# Substitutions in a nanobody against dihydrolipoamide succinyltransferase

The target was dihydrolipoamide succinyltransferase from Actinomycetes, the E2 component of the 2-oxoglutarate dehydrogenase complex. The sequence used may represent a single domain.

Target sequence: MFEVRMPQLGETVSTGTVNVWLKSVGEAVRADEPLLEIGTDKVDTEIEAQADGTLLEIRVGEGEEVPVGTVLAVIG

Starting nanobody: QVQLVESGGGLVQAGGSLRLSCAASGFTREINAMHWYRQAPGKEREWVAAIITANGEIHYADSVKGRFTISRDNAKNTVYLQMNSLKPEDTAVYYCNVAVRKGPHGSDTYWGQGTQVTVSS

The two are predicted to dock like this:
């Protein structure tokens, strides 16, 4: 089981927003495959999956702003 | 109208078993996954088990592996949780959760009202 967490995108950035999910619950994911786009005031960035598996859960929906470290999804 | 109806909760002695059911009806969008969660008093809700509807893939939380079994009846759109070797720490409200396709990507989720499981020593 792999927890996908909101990364720190900049030295002073403490939160990020999920802009769009690029996978649905139940889809297969491969490492290095695009998983979601996140953003801050300064930058949008695409987050790739860090593990192979199935996207089991999306915990943070599109448009939600959450702290760095928050679990966004679970790959199993 | 979307409905999730849990049943099968109750009071059971430690070491005992219970089988929970969750009947899903009224969904017009594709169901991608069916889950069980639980919430003990004073604790955060925790994920327990999932079944992925497209391929039947099954996943468990480490705390329940070997004791709990998730299964599903495709014809009835019903998911079950067989809980064996129950411990007092399994005492919680158990929630059914269904994830559906939101669009080309993403998901929406729906929750049932929950069913109480109480395990006495």
């Amino acid at each position: 089981m792999f927890e996908v967490r909101m990364p720190q995108l900049g030295e002073t950035v403490s939160t990020g927003t999920v802009n769009v999910w690029l996978k649905s619950v139940g889809e297969a994911v491969r490492a290095d495959e695009p998983l979601l786009e996140i953003g801050t005031d300064k930058v949008d960035t695409e987050i790739e999956a860090q593990a192979d598996g199935t996207l089991l859960e999306i915990r943070v929906g599109e448009g939600e702003e959450v702290p760095v470290g928050t679990v966004l999804a679970v790959i199993g | 109208q979307v409905q999730l109806v849990e049943s099968g909760g109750g009071l059971v002695q430690a070491g005992g078993s219970l089988r929970l059911s969750c009947a899903a009806s009224g969904f017009t969008r594709e169901i991608n996954a069916m889950h069980w969660y639980r919430q003990a008093p004073g604790k955060e809700r925790e994920w327990v088990a999932a079944i992925i509807t497209a391929n039947g893939e099954i996943h468990y939380a480490d705390s329940v592996k070997g004791r709990f079994t998730i299964s599903r009846d495709n014809a009835k759109n019903t998911v079950y949780l067989q809980m064996n070797s129950l411990k007092p720490e399994d005492t919680a409200v158990y929630y059914c959760n269904v994830a559906v396709r939101k669009g080309p990507h993403g998901s929406d989720t729906y929750w049932g009202q929950g069913t109480q499981v109480t395990v006495s020593s």

The site centred on two stretches of target strand and loop, Trp21 to Glu27 and Thr54 to Glu62, which mix hydrophobic and charged side chains. Numbering is sequential along each chain, including the 121-residue nanobody, rather than following an antibody scheme.

All structures and binding outcomes here were computed, and none came from an experiment. Each design was made from the running best and compared with it, beginning with a nanobody that the model could not place reliably on the target.

## Ser107Met

Replacing Ser107 with methionine in CDR3, the nanobody's third binding loop, was predicted to weaken binding. Neither version had a dependable placement, so contacts could not explain why the longer, greasier side chain fared worse.

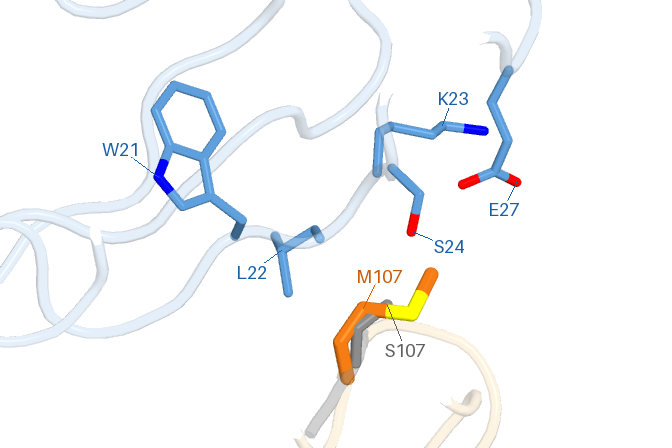
Ser107Met near target Trp21, Lys23 and Ser24, with the old binder laid onto the new pose, the old side chain gray, the new one orange and target residues blue. Dashes in these pictures mark polar contacts in a single prediction; the discussion ignores those that don't recur across predictions.

## Ser107Thr

With threonine at the same position, predicted affinity was essentially unchanged. Threonine keeps serine's hydroxyl and adds a methyl group. The placement stayed uncertain, and the starting nanobody remained the running best.

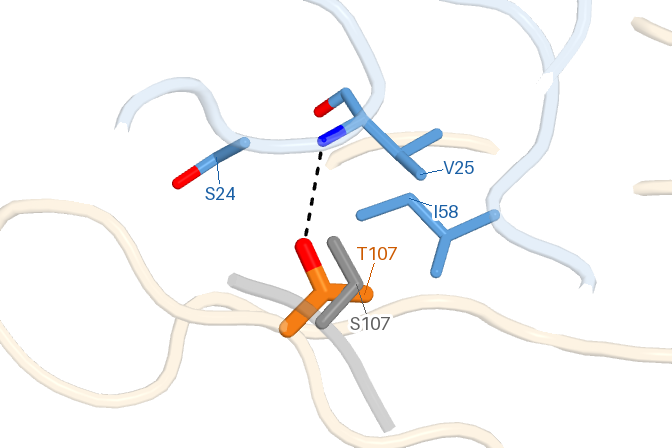
Ser107Thr beside target Ser24, Val25 and Ile58.

## Ala33Tyr

The design carrying Ala33Tyr in CDR1 was predicted to bind worse and was set aside. A large aromatic ring replaced a methyl group, but without a reliable complex for either version, the cause was unclear.

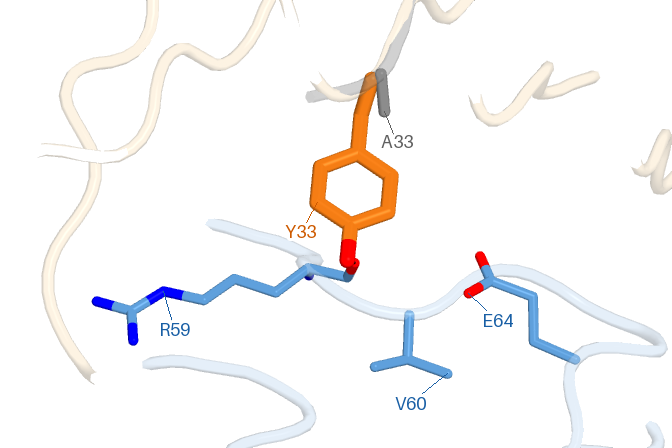
Ala33Tyr near target Arg59, Val60 and Glu64, with the old binder laid onto the new pose.

## Gly106Asp

Gly106Asp in CDR3 was predicted to strengthen binding. The nanobody now took up a credible position, with its Asp106 resting against target Gly61 and Glu62 and hydrogen bonding to the Glu62 backbone.

This brought two negative charges close together, which is normally unfavorable. The backbone bond may have outweighed the repulsion, and replacing flexible glycine may also have steadied the loop. This design became the running best.

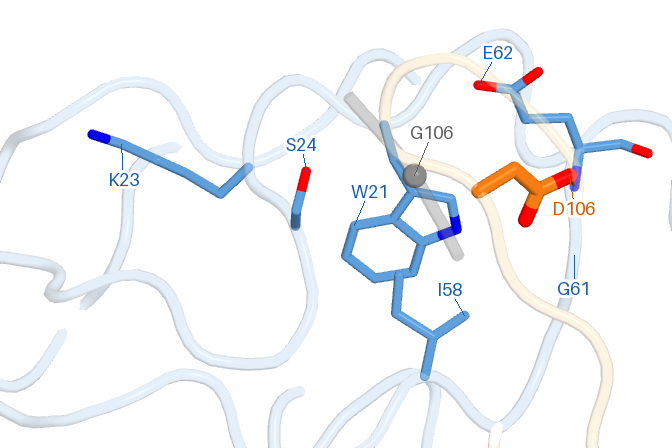
Gly106Asp among target Trp21, Ile58, Gly61 and Glu62.

## Asp106Ser

Changing the new aspartate to serine made predicted affinity much lower. Aspartate had bonded to the backbone of target Glu62, whereas the serine design had no trustworthy placement. A shorter, neutral side chain apparently could not do the same job, and Asp106 stayed.

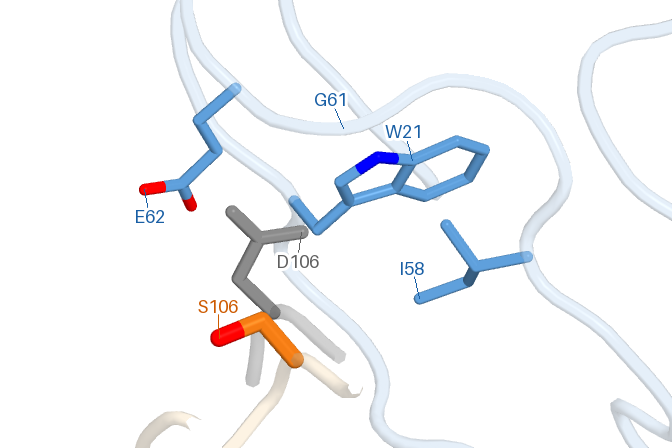
Asp106Ser laid onto the earlier design's pose, near target Gly61 and Glu62.

## Ser107Phe

Phenylalanine at CDR3 position 107 left the nanobody far less likely to bind, by the model. Serine had only grazed target Val25 and Ile58. Those hydrophobic neighbors might seem to suit a ring, yet the complex became uncertain, perhaps for lack of room. Serine was kept.

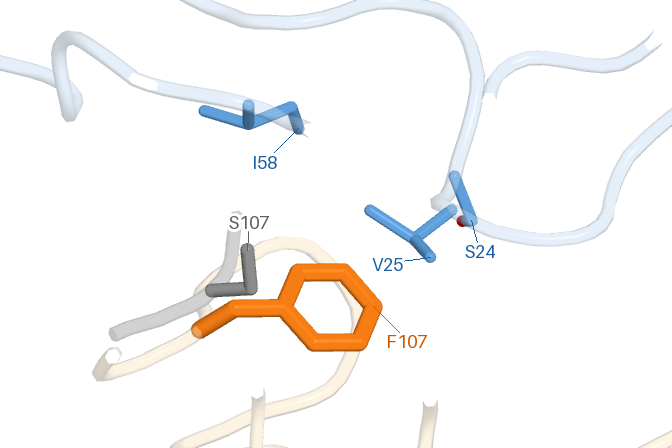
Ser107Phe laid onto the earlier design's pose, beside target Ser24, Val25 and Ile58.

## Asn32Leu

With Asn32Leu in CDR1, the nanobody was predicted to bind much better. Both side chains lay against target Val25, but leucine offered hydrocarbon in place of a polar amide, probably a better match for valine.

Elsewhere, nanobody Arg101 gained a hydrogen bond to target Ser24, while nanobody Tyr37 lost its contact with target Glu57, so the benefit may not have been purely local. Leu32 joined Asp106 in the running best.

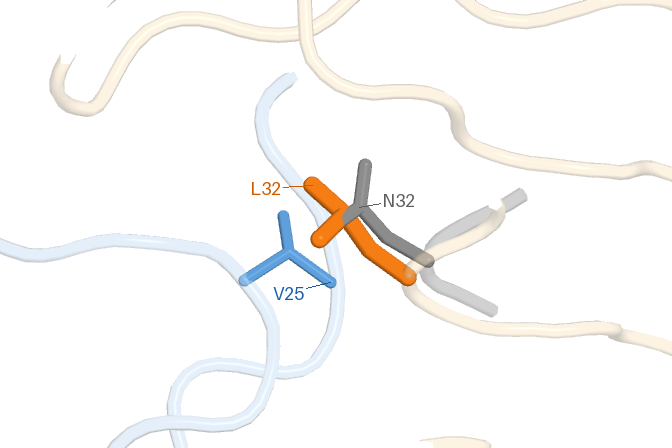
Asn32Leu next to target Val25.

## Asp106Glu

Asp106Glu in CDR3 was predicted to weaken binding greatly and was dropped. Glutamate keeps the charge but is one carbon longer, and the model no longer found a convincing arrangement. This suggested that aspartate's fit against target Gly61 and Glu62 depended on its reach, and that charge alone was not enough.

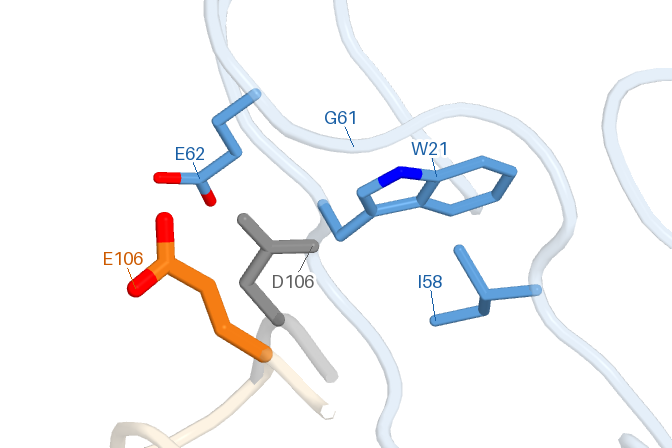
Asp106Glu with target Trp21, Ile58, Gly61 and Glu62.

## Ser107Phe alongside Leu32

Ser107Phe was tried again with Leu32 present, and predicted affinity fell steeply. Serine's light contact with target Val25 and Ile58 once more gave way to an unresolved complex. The CDR1 change had not made the ring acceptable, so Ser107 remained.

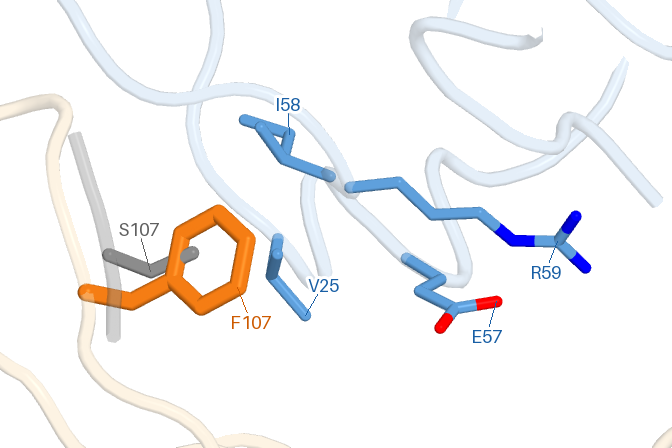
Ser107Phe near target Val25, Glu57, Ile58 and Arg59.

## His59Asp

In CDR2, His59Asp produced a design predicted to bind far worse. The histidine had leaned on target Leu56, while the aspartate version could not be placed with confidence. Trading a ring for a small charged group plausibly spoiled a hydrophobic contact, and the running best kept His59.

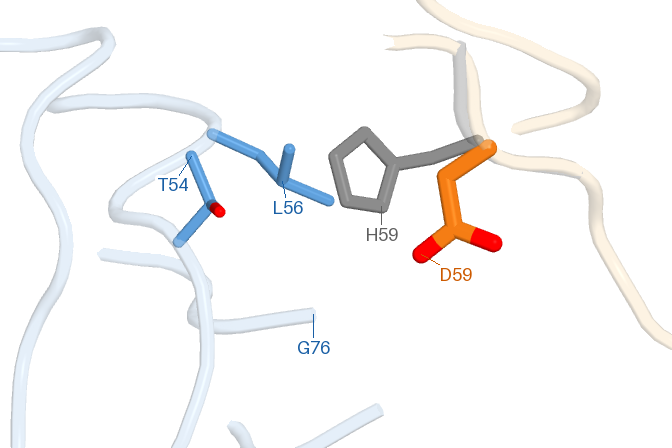
His59Asp laid onto the earlier design's pose, near target Thr54, Leu56 and Gly76.

## Asp106Trp

By the model, tryptophan at CDR3 position 106 made binding much less likely. No dependable placement remained, and the design was discarded. The bulky ring probably could neither fit beside target Gly61 nor reproduce aspartate's bond to the Glu62 backbone.

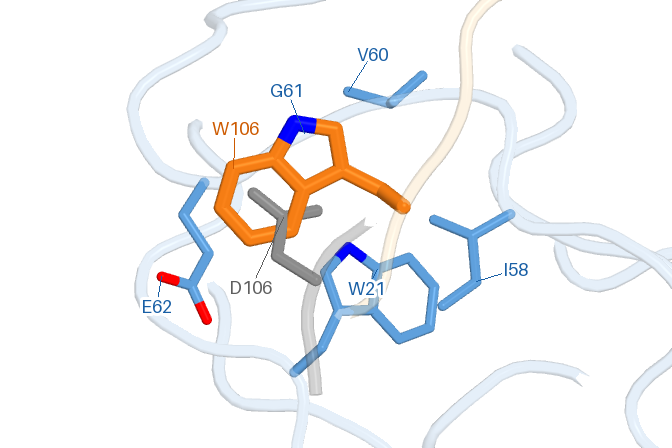
Asp106Trp among target Trp21, Val60, Gly61 and Glu62.

## Asp106Ser alongside Leu32

Repeating Asp106Ser with Leu32 in place gave a far lower predicted affinity. The complex again became uncertain, suggesting that leucine could not compensate for losing aspartate's hold on target Gly61 and Glu62. The running best was unchanged.

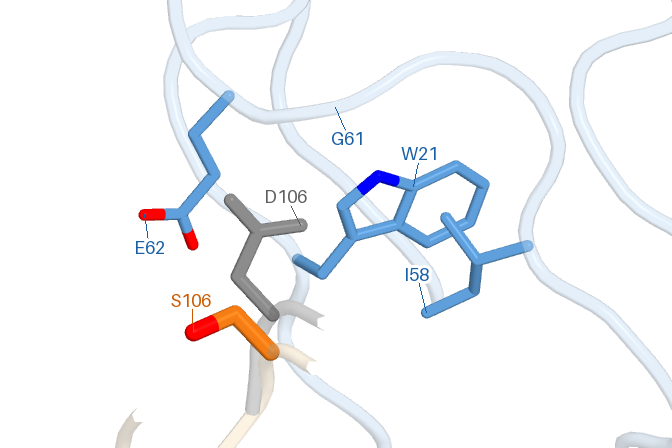
Asp106Ser with target Trp21, Ile58, Gly61 and Glu62.

## Asp106Gly

Returning position 106 to its original glycine was predicted to weaken binding sharply. This design could still be placed, but glycine only brushed target Trp21, Lys23, Ser24 and Ile58. The bond to target Glu62 disappeared, as did the one between nanobody Arg101 and target Ser24. Aspartate therefore seemed to help position other parts of CDR3, and it was retained.

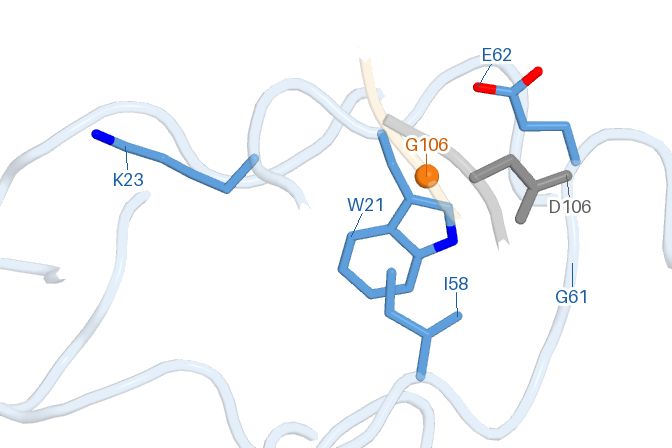
Asp106Gly near target Trp21, Lys23, Ile58, Gly61 and Glu62.

## His105Val

The His105Val design, also altered in CDR3, was predicted to bind much worse. Histidine had nestled against target Trp21, Leu22 and Lys23 and hydrogen bonded to Ser24. Valine has neither a flat ring nor polar side-chain atoms, which may explain why its placement was unreliable. His105 stayed.

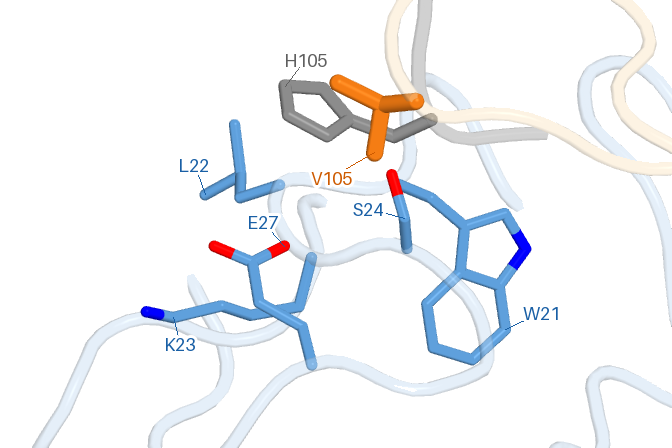
His105Val beside target Trp21, Leu22, Lys23 and Ser24.

## Ala99Gln

Predicted affinity was higher with Ala99Gln, near the start of CDR3. Alanine had scarcely reached target Val25. Glutamine lay against target Val25 and Glu57 and hydrogen bonded to the backbone of Ile58, so its length and amide tip likely both helped.

Nanobody Tyr37 also regained contact with target Glu57 and formed a hydrogen bond to target Arg59, while the nanobody's own Glu57 settled against target Thr54. Gln99 was carried into the running best.

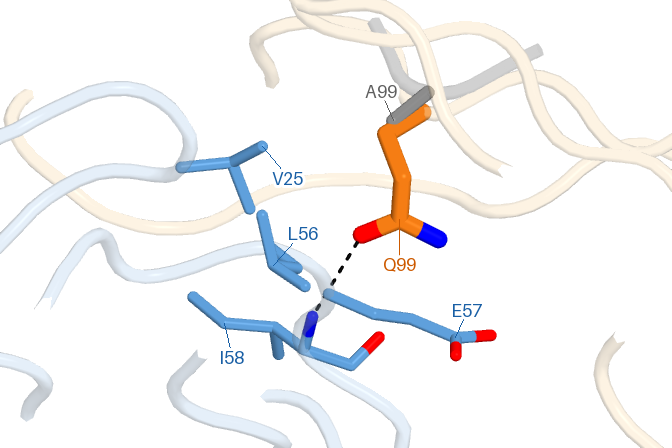
Ala99Gln with target Val25, Leu56, Glu57 and Ile58.

## Thr53Ile

Thr53Ile in CDR2 left predicted binding about the same. Neither side chain made lasting contact with the target, so the added hydrophobic surface had no obvious partner. Nanobody Ile52 gained a contact with target Leu56, but this brought no clear benefit and the substitution was not kept.

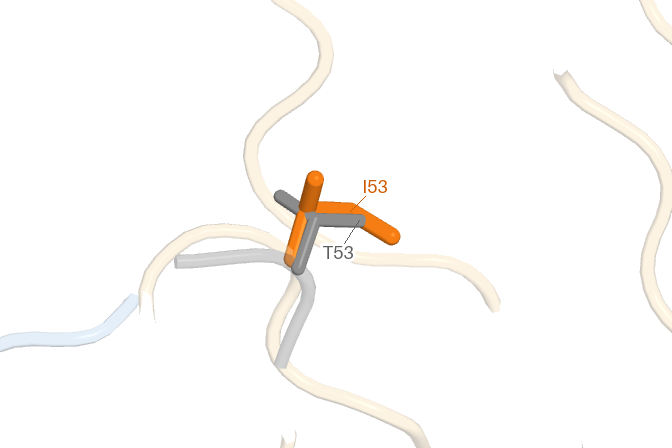
Thr53Ile, with no target residue close enough to be drawn.

## Asn32Leu, Ala99Gln and Gly106Asp together

The best design overall combined these three substitutions. It was predicted to bind far better than the starting nanobody, although confidence in its modelled interface was only moderate.

Final sequence: QVQLVESGGGLVQAGGSLRLSCAASGFTREILAMHWYRQAPGKEREWVAAIITANGEIHYADSVKGRFTISRDNAKNTVYLQMNSLKPEDTAVYYCNVQVRKGPHDSDTYWGQGTQVTVSS

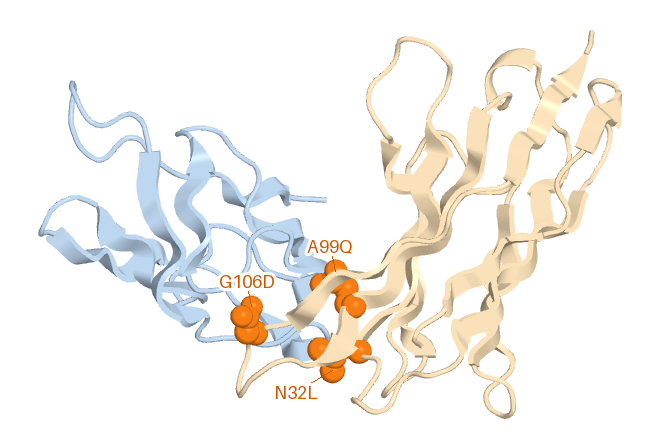
The whole final complex, with the target pale blue, the nanobody pale orange and the side chains of Asn32Leu, Ala99Gln and Gly106Asp as orange spheres.

## What this target wants from a binder

The predictions favored nonpolar contact with target Val25 and Leu56. Leucine at nanobody position 32 suited Val25, while His59 lay against Leu56 along with nanobody His35 and Trp47, neither of which was varied.

In CDR3, they favored polar side chains of suitable reach and shape: glutamine at 99 for the backbone of target Ile58, histidine at 105 for target Trp21 through Ser24, and aspartate at 106 for the backbone of target Glu62. Despite the neighboring negative charge, aspartate outperformed glycine, serine, glutamate and tryptophan.

The predictions also favored keeping nanobody position 107 small, as serine or possibly threonine. Beyond replacing Asp106, the choices to avoid were methionine or phenylalanine at 107, tyrosine at 33, aspartate at 59 and valine at 105.